# Side-chain changes in a minibinder against YaeQ

The target is the YaeQ protein from Gammaproteobacteria: MALQATPYKIVLDISDTDRGCYEQVKFTIARHPSETELRLVSRIIAFGLFYHERLEFGRGLSETEEPALWQKALHGDIEHWIDVGQPDLDRITKGSRKGDKYSLLVYGSARVWLEKMLPLTTNLSNVSILQLPIEPLDELVKAVARNSHWGFMVTDGVIYISHGNEQTVIELERLQR

The starting binder has 70 residues: NEEEKRRLREEIKRQIKELQARAKDPQIIKILNRMAKGVDKVKTAKVLKNHLMVLEHLRKQIEALERAAQ

Computed backbone of the complex, before any changes:
């Protein structure tokens, strides 16, 4: 019997002054029992940061060939392939070849991974790599609940997330353009 | 609540104008200009309150730069 994923009902009040995106979005994100809460939160951040009406989550563990998120054109072409974590080079390369753009949000302790990976990806011109800071992500892990309503303000590459009466600030570090 | 959002937008606009008149750092000016363009598009009080918190951070940065220039 396969373990069942836990549904999280998320509301993001997006105010992204960099892109001019001002939308309240409601979605359900499923967390498989083997997925850490850190990865779950990273996927939520990616959804808000890269929001588009055609942005969708990948199907999760049973679909290893799918990214964490993707944006498809109406004709099925993949406009944006979005992953989170510390994938190997083969996974990055496959995503970069399938999507018009490839974005990676790196989370967790990644110094060794970055030292190995950045020289190998630098010639992939459609690959962007951003690093999520450890401590603010840990704050969001403590805050995320099965029903979460977050304010999600983006300005000048910084994400300000309000949850309850608190604000968490995510300063993104761009490692590869 | 529409009245709460109206009050928050007015306060945000007032603070943006004040800080625009004081700021000399190009990055801070860029952020303030973008916030001014978008404040009427913000749909919820939760995000409007976020704007006030960002403005308080920017105010502290401006004040620190003003002290350093004296």
């Amino acid at each position: 019997m396969a373990l069942q994923a836990t549904p999280y009902k998320i509301v993001l009040d997006i105010s992204d002054t960099d892109r001019g995106c001002y939308e309240q979005v409601k979605f359900t994100i499923a967390r498989h029992p083997s997925e850490t809460e850190l990865r779950l939160v990273s996927r939520i951040i990616a959804f808000g940061l890269f929001y588009h009406e055609r942005l969708e989550f990948g199907r999760g563990l049973s679909e290893t060939e799918e990214p964490a998120l993707w944006q498809k054109a109406l004709h099925g072409d993949i406009e944006h392939w979005i992953d989170v974590g510390q994938p190997d080079l083969d996974r990055i390369t496959k995503g970069s070849r399938k999507g018009d753009k490839y974005s990676l949000l790196v989370y967790g302790s990644a110094r060794v991974w970055l030292e190995k990976m950045l020289p190998l990806t630098t010639n992939l011109s459609n690959v962007s790599i951003l690093q999520l800071p450890i401590e603010p992500l840990d704050e969001l892990v403590k805050a995320v609940a099965r029903n979460s309503h977050w304010g999600f303000m983006v300005t000048d590459g910084v994400i300000y997330i309000s949850h309850g009466n608190e604000q968490t600030v995510i300063e993104l570090e761009r490692l590869q353009r | 609540n529409e009245e709460e959002k109206r009050r928050l937008r007015e306060e945000i606009k007032r603070q943006i104008k004040e800080l625009q008149a004081r700021a000399k750092d190009p990055q801070i000016i860029k952020i303030l200009n973008r916030m001014a363009k978008g404040v009427d598009k913000v749909k919820t009080a939760k995000v409007l309150k976020n704007h006030l918190m960002v403005l308080e951070h920017l105010r502290k940065q401006i004040e620190a730069l003003e002290r350093a220039a004296q």

The site lies mostly on target strands, which carry Asp13, Tyr22, Met153 and Tyr160, while loops contribute the acidic Asp18 and Asp156. The binder meets it with helices 2 and 3 and the loop between them. Nothing here has been tested at the bench: all structures and effects on binding are computed.

Each round changes the parent, meaning the best binder so far, and is compared with it.

## Round 1

Helix 2 gets arginine in place of Lys30, which forms a salt bridge with target Asp156. The variant is far superior by the score and becomes the parent.

Arg30 keeps the bridge and also rests against Asp156, whose backbone gains a hydrogen bond from binder Gln27. The broad guanidinium group probably fits this acidic loop better than lysine's small tip.

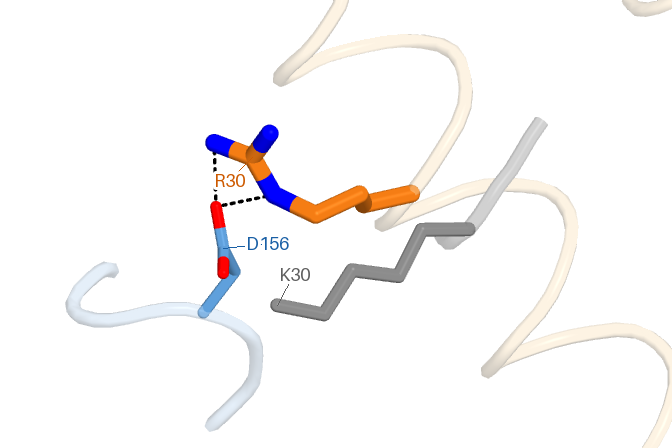
Arginine in place of Lys30 beside target Asp156, with the old side chain gray, the new one orange and the target blue. Throughout, dashed lines are the polar contacts of just the one model drawn; a bond that most other predictions lack is treated as absent in the text.

## Round 2

Helix 3 takes leucine in place of Met53, which touches target Glu166 and Gln167, and tyrosine in place of Leu58, which grazes target Tyr160. The pair is predicted to be harmful, so the parent stays.

Tyr58 contacts and hydrogen-bonds to Tyr160, but Leu53 reaches only Gln167. Binder Gln27 also loses its bonds to target Asp156. The losses may outweigh the gains, though neither change can be blamed alone.

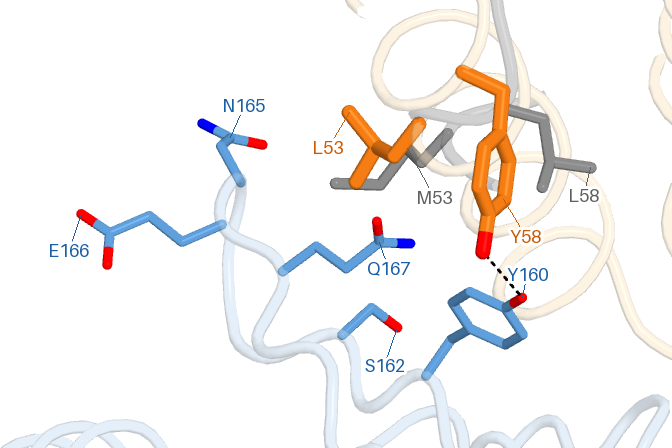
Leucine in place of Met53 and tyrosine in place of Leu58, near target Tyr160, Glu166 and Gln167.

## Round 3

Next comes glutamate in place of Leu58, the residue brushing target Tyr160. This is expected to enhance affinity greatly and is carried forward.

Glu58 hydrogen-bonds to Tyr160. Elsewhere, binder Lys46 gains a salt bridge with target Asp13 and binder Arg34 meets target Thr155, while binder Asn50 loses its bond to target Gln167. A carboxylate suits a tyrosine hydroxyl, but the benefit may owe as much to these wider adjustments.

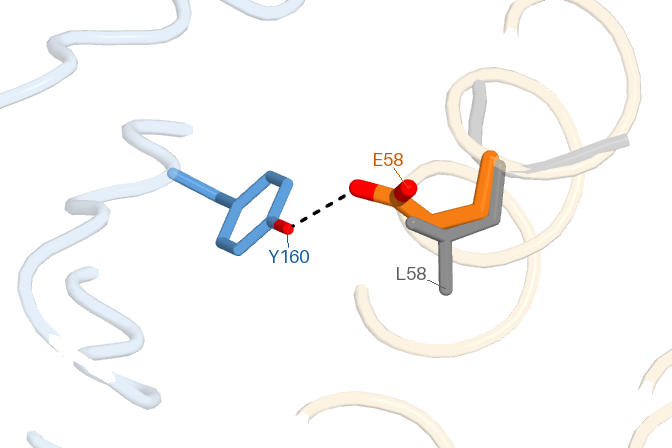
Glutamate in place of Leu58, beside target Tyr160.

## Round 4

The change is tryptophan in place of Arg34, a helix 2 residue that bridges target Asp18 and Asp156 and leans on Thr155. By the score it is far inferior, and it is dropped.

No reliable binding arrangement emerges, so there are no new contacts to read. A bulky neutral ring is plausibly a poor substitute for a cation between two carboxylates.

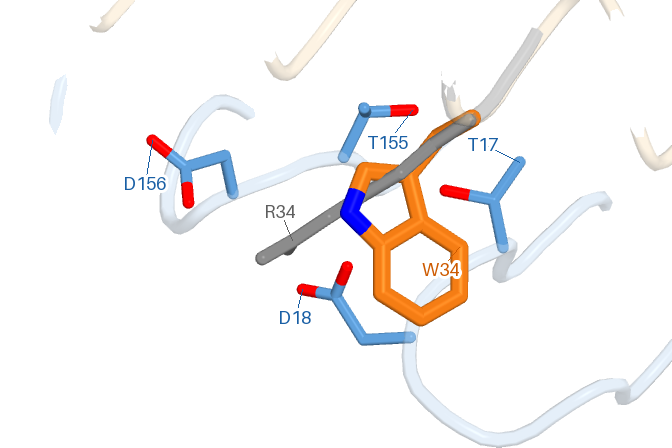
Tryptophan in place of Arg34, overlaid on the parent's pose near target Asp18, Thr155 and Asp156.

## Round 5

This round combines lysine in place of Arg34, between those same aspartates, with histidine in place of Asn50, which touches target Ser162 from helix 3. Together they are predicted to be helpful, and both enter the parent.

Lys34 preserves both salt bridges. His50 lies across target Gly151, Tyr160, Ile161 and Ser162, hydrogen-bonding to Gln167 and the Tyr160 backbone. A polar ring may suit the flat patch beside the glycine, although neither change is tested alone.

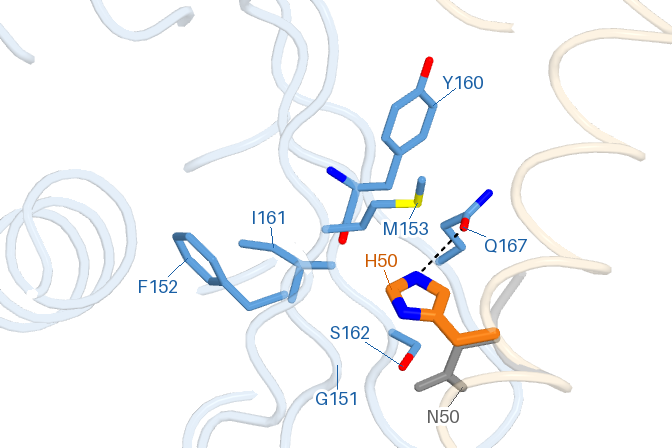
Histidine in place of Asn50, among target Gly151, Tyr160, Ser162 and Gln167.

## Round 6

Helix 3 receives methionine in place of His51, which sits against target Met153. The prediction is essentially unchanged, so His51 stays.

Met51 covers Met153 too, but binder Met35 loses contact with it. This looks like an even trade around one nonpolar side chain.

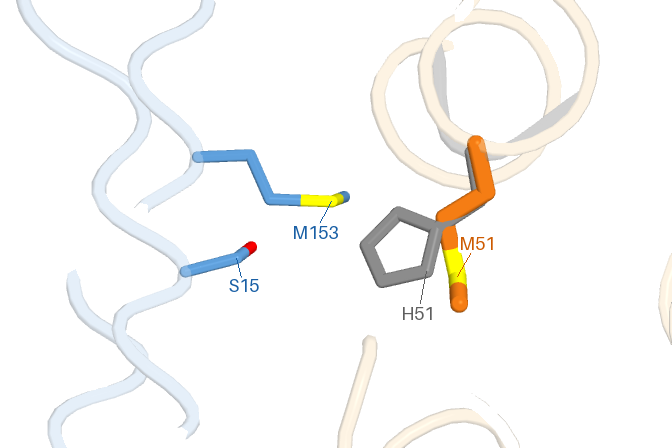
Methionine in place of His51, near target Ser15 and Met153.

## Round 7

Here the binder has phenylalanine in place of Arg30, a salt-bridge partner of target Asp156. The change is expected to reduce affinity sharply and is not kept.

The binder can no longer be placed with confidence. Lysine and arginine both pair with Asp156, so loss of the positive charge is a likely cause.

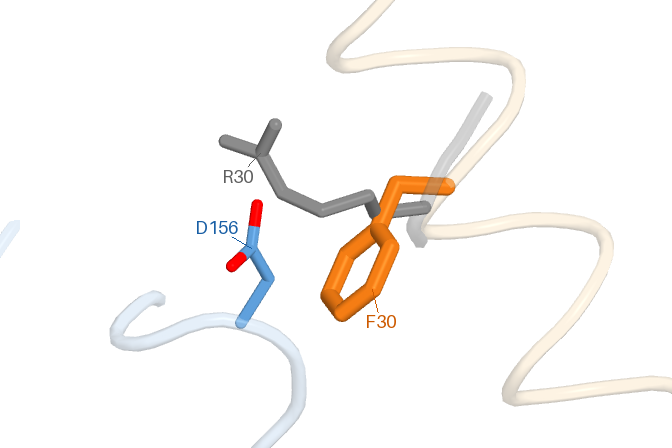
Phenylalanine in place of Arg30, with target Asp156.

## Round 8

With threonine in place of Met53, the binder replaces a residue that touches target Ser162, Glu166 and Gln167 and makes a backbone hydrogen bond to Gln167. The variant is about level by the score, and the parent stands.

Thr53 only rests against Gln167, suggesting that methionine's longer reach adds little.

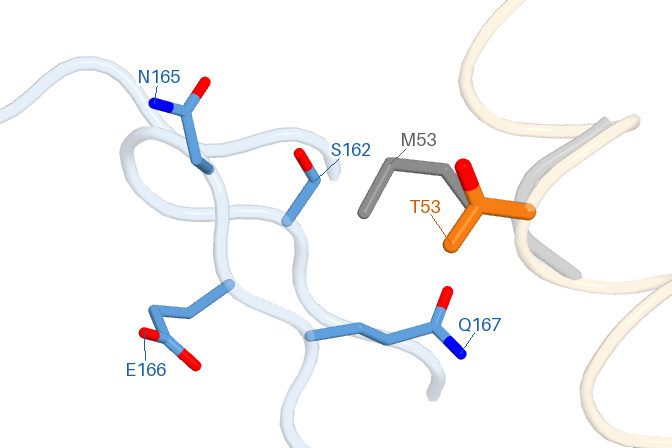
Threonine in place of Met53, near target Ser162, Glu166 and Gln167.

## Round 9

The binder's loop takes leucine in place of Val42, which contacts target Tyr22. This is predicted to be harmless but no help, so Val42 remains.

Leu42 still meets the ring, while binder Lys43 loses its hydrogen bond to the Tyr22 backbone. Extra nonpolar bulk apparently brings no net benefit.

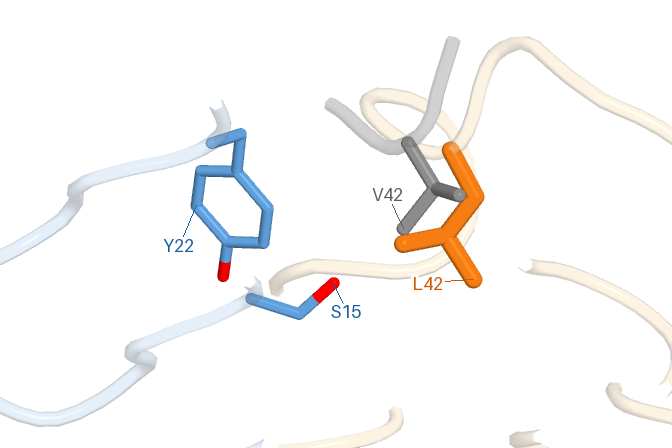
Leucine in place of Val42, near target Ser15 and Tyr22.

## Round 10

Two changes arrive together: arginine in place of Met35, which lies against target Met153 from helix 2, and lysine in place of Glu58, which hydrogen-bonds to target Tyr160. The result is far inferior by the score, and both are discarded.

The modelled complex is too uncertain to inspect. A charge pressed against Met153 could be costly, as could the charge reversal beside Tyr160, but their effects cannot be separated.

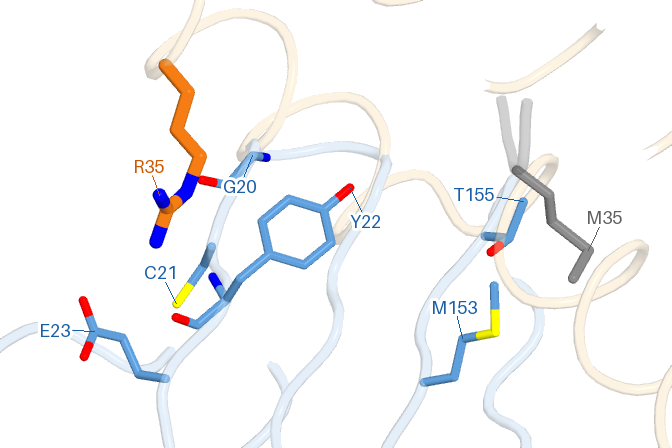
Arginine in place of Met35, overlaid on the parent's pose near target Tyr22, Met153 and Thr155.

## Round 11

Early in helix 3 goes arginine in place of Lys46, which forms a salt bridge with target Asp13 and touches His149. Affinity is expected to stay about the same, and the parent is retained.

Arg46 keeps both contacts and adds hydrogen bonds to the side chain and backbone of His149. The contacts do not explain why these bring no advantage.

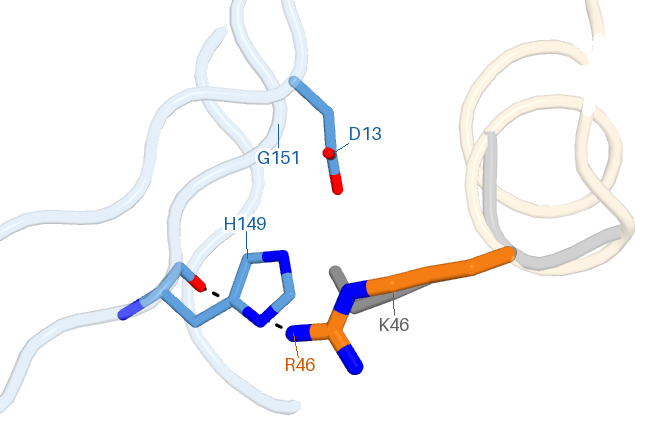
Arginine in place of Lys46, near target Asp13, His149 and Gly151.

## Round 12

This variant has tyrosine in place of Lys34, which pairs with target Asp18 and Asp156, and tyrosine in place of Lys46, which pairs with target Asp13. The combination is predicted to be very harmful, so both lysines stay.

Tyr34 touches target Thr17, Thr155 and Asp156. Tyr46 hydrogen-bonds to target Ser162 and the backbones of His149 and Gly151. These contacts probably fail to repay the lost salt bridges, though each position's share is unknown.

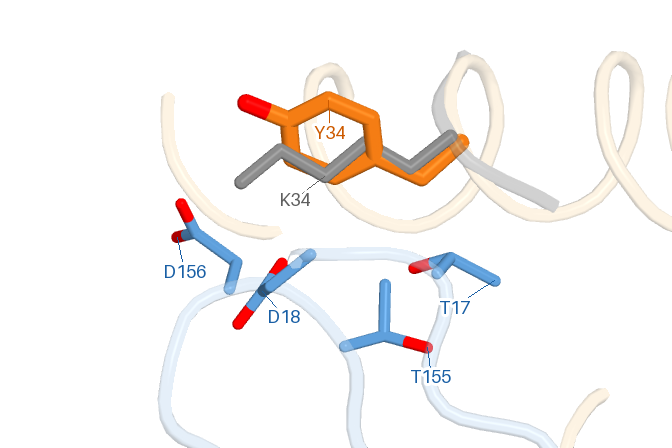
Tyrosine in place of Lys34, near target Thr17, Asp18, Thr155 and Asp156.

## Round 13

Now the only change is leucine in place of Lys46, the partner of target Asp13 and His149. The score rates it about equal to the parent, which stays.

Leu46 hardly reaches either residue, so this salt bridge seems dispensable. That points toward position 34 in the previous round, without clearing tyrosine at 46.

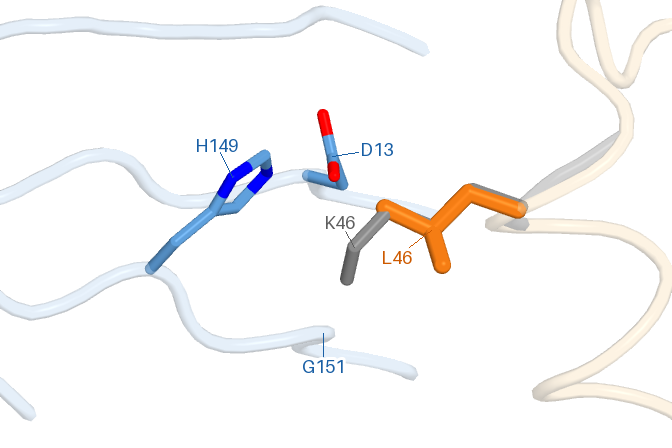
Leucine in place of Lys46, near target Asp13, His149 and Gly151.

## Round 14

The binder gets alanine in place of Val42, next to target Tyr22, and tryptophan in place of His50, which spans target Gly151 and Tyr160 through Ser162. The pair is predicted to be harmless overall, but is not adopted.

Ala42 makes no lasting target contact. Trp50 lacks histidine's hydrogen bonds and lies against target Asp13, Trp150, Gly151 and Ser162. Its larger surface may offset the losses.

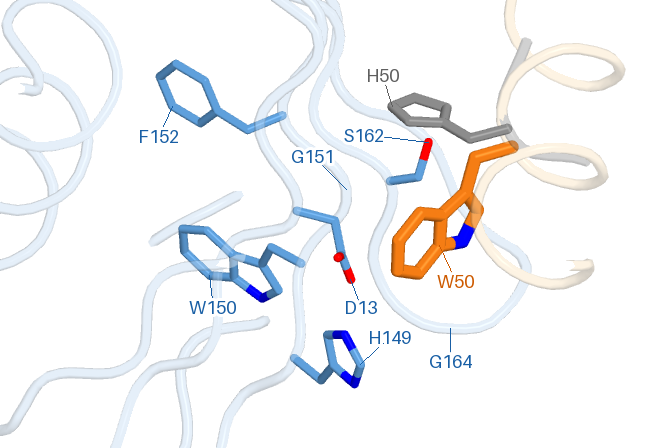
Tryptophan in place of His50, near target Asp13, Trp150, Gly151 and Ser162.

## Round 15

The end of helix 2 takes tyrosine in place of Lys41, which rests on target Tyr22. A large reduction in affinity is expected, so Lys41 stays.

The prediction yields no trustworthy placement, leaving the cause unclear. Perhaps a rigid ring cannot fit where flexible lysine does.

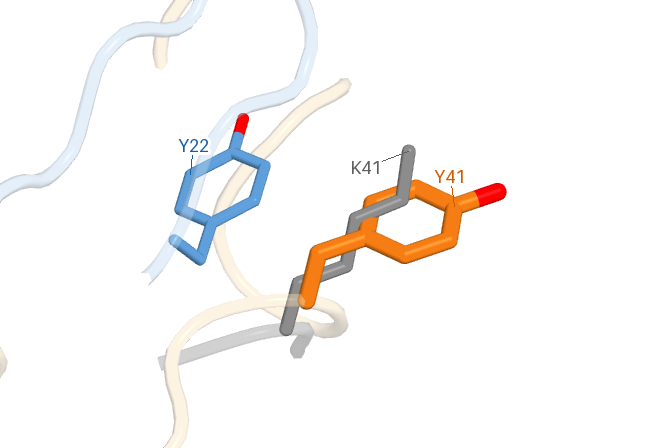
Tyrosine in place of Lys41, with target Tyr22.

## Round 16

Helix 3 gets isoleucine in place of Glu58, the hydrogen-bond partner of target Tyr160. It is neither superior nor inferior by the score, and Glu58 is kept.

Ile58 only skims Tyr160, while binder Ile31 and His50 gain contacts with target Asp156 and Phe152, respectively. The hydrogen bond thus appears inessential in this parent, and the contacts leave glutamate's earlier advantage over leucine partly unexplained.

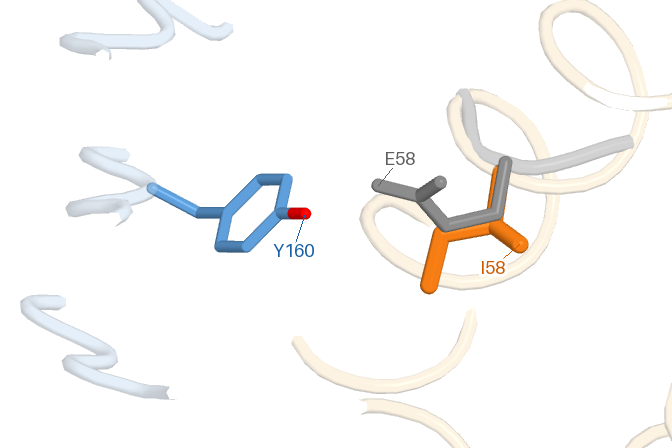
Isoleucine in place of Glu58, beside target Tyr160.

## The best design and what the target wants

The best design comes from round 5, carries Arg30, Lys34, His50 and Glu58, and is far superior to the start by the score: NEEEKRRLREEIKRQIKELQARAKDPQIIRILNKMAKGVDKVKTAKVLKHHLMVLEHERKQIEALERAAQ

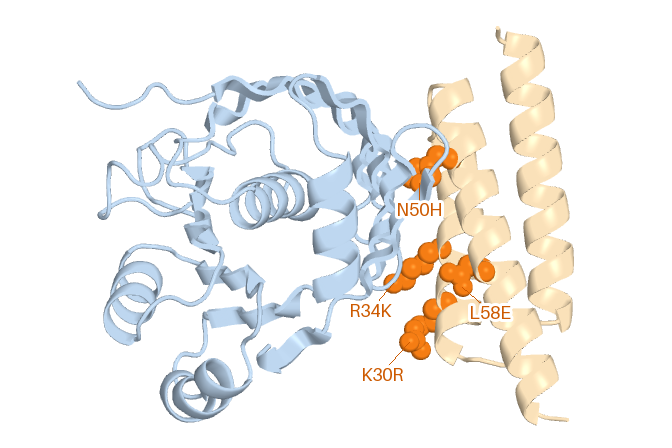
The whole final complex, with the target pale blue, the binder pale orange and side chains that differ from the start as orange spheres.

Above all, the predictions favor positive charge on helix 2 facing the target's acidic loops: arginine at binder position 30 for Asp156, and lysine or arginine at 34 for Asp18 and Asp156.

Over the target's strands, they favor a design with binder Met35 against Met153, binder Lys41 against Tyr22, and a ring such as histidine at binder position 50 over Gly151. At position 58, glutamate is preferred to leucine, although isoleucine does about as well in the final background. Binder positions 42, 46, 51 and 53 tolerate the single changes tried.

The predictions argue against the aromatic replacements tried at 30, 34 and 41, against combining Arg35 with Lys58, and, less strongly, against combining Leu53 with Tyr58.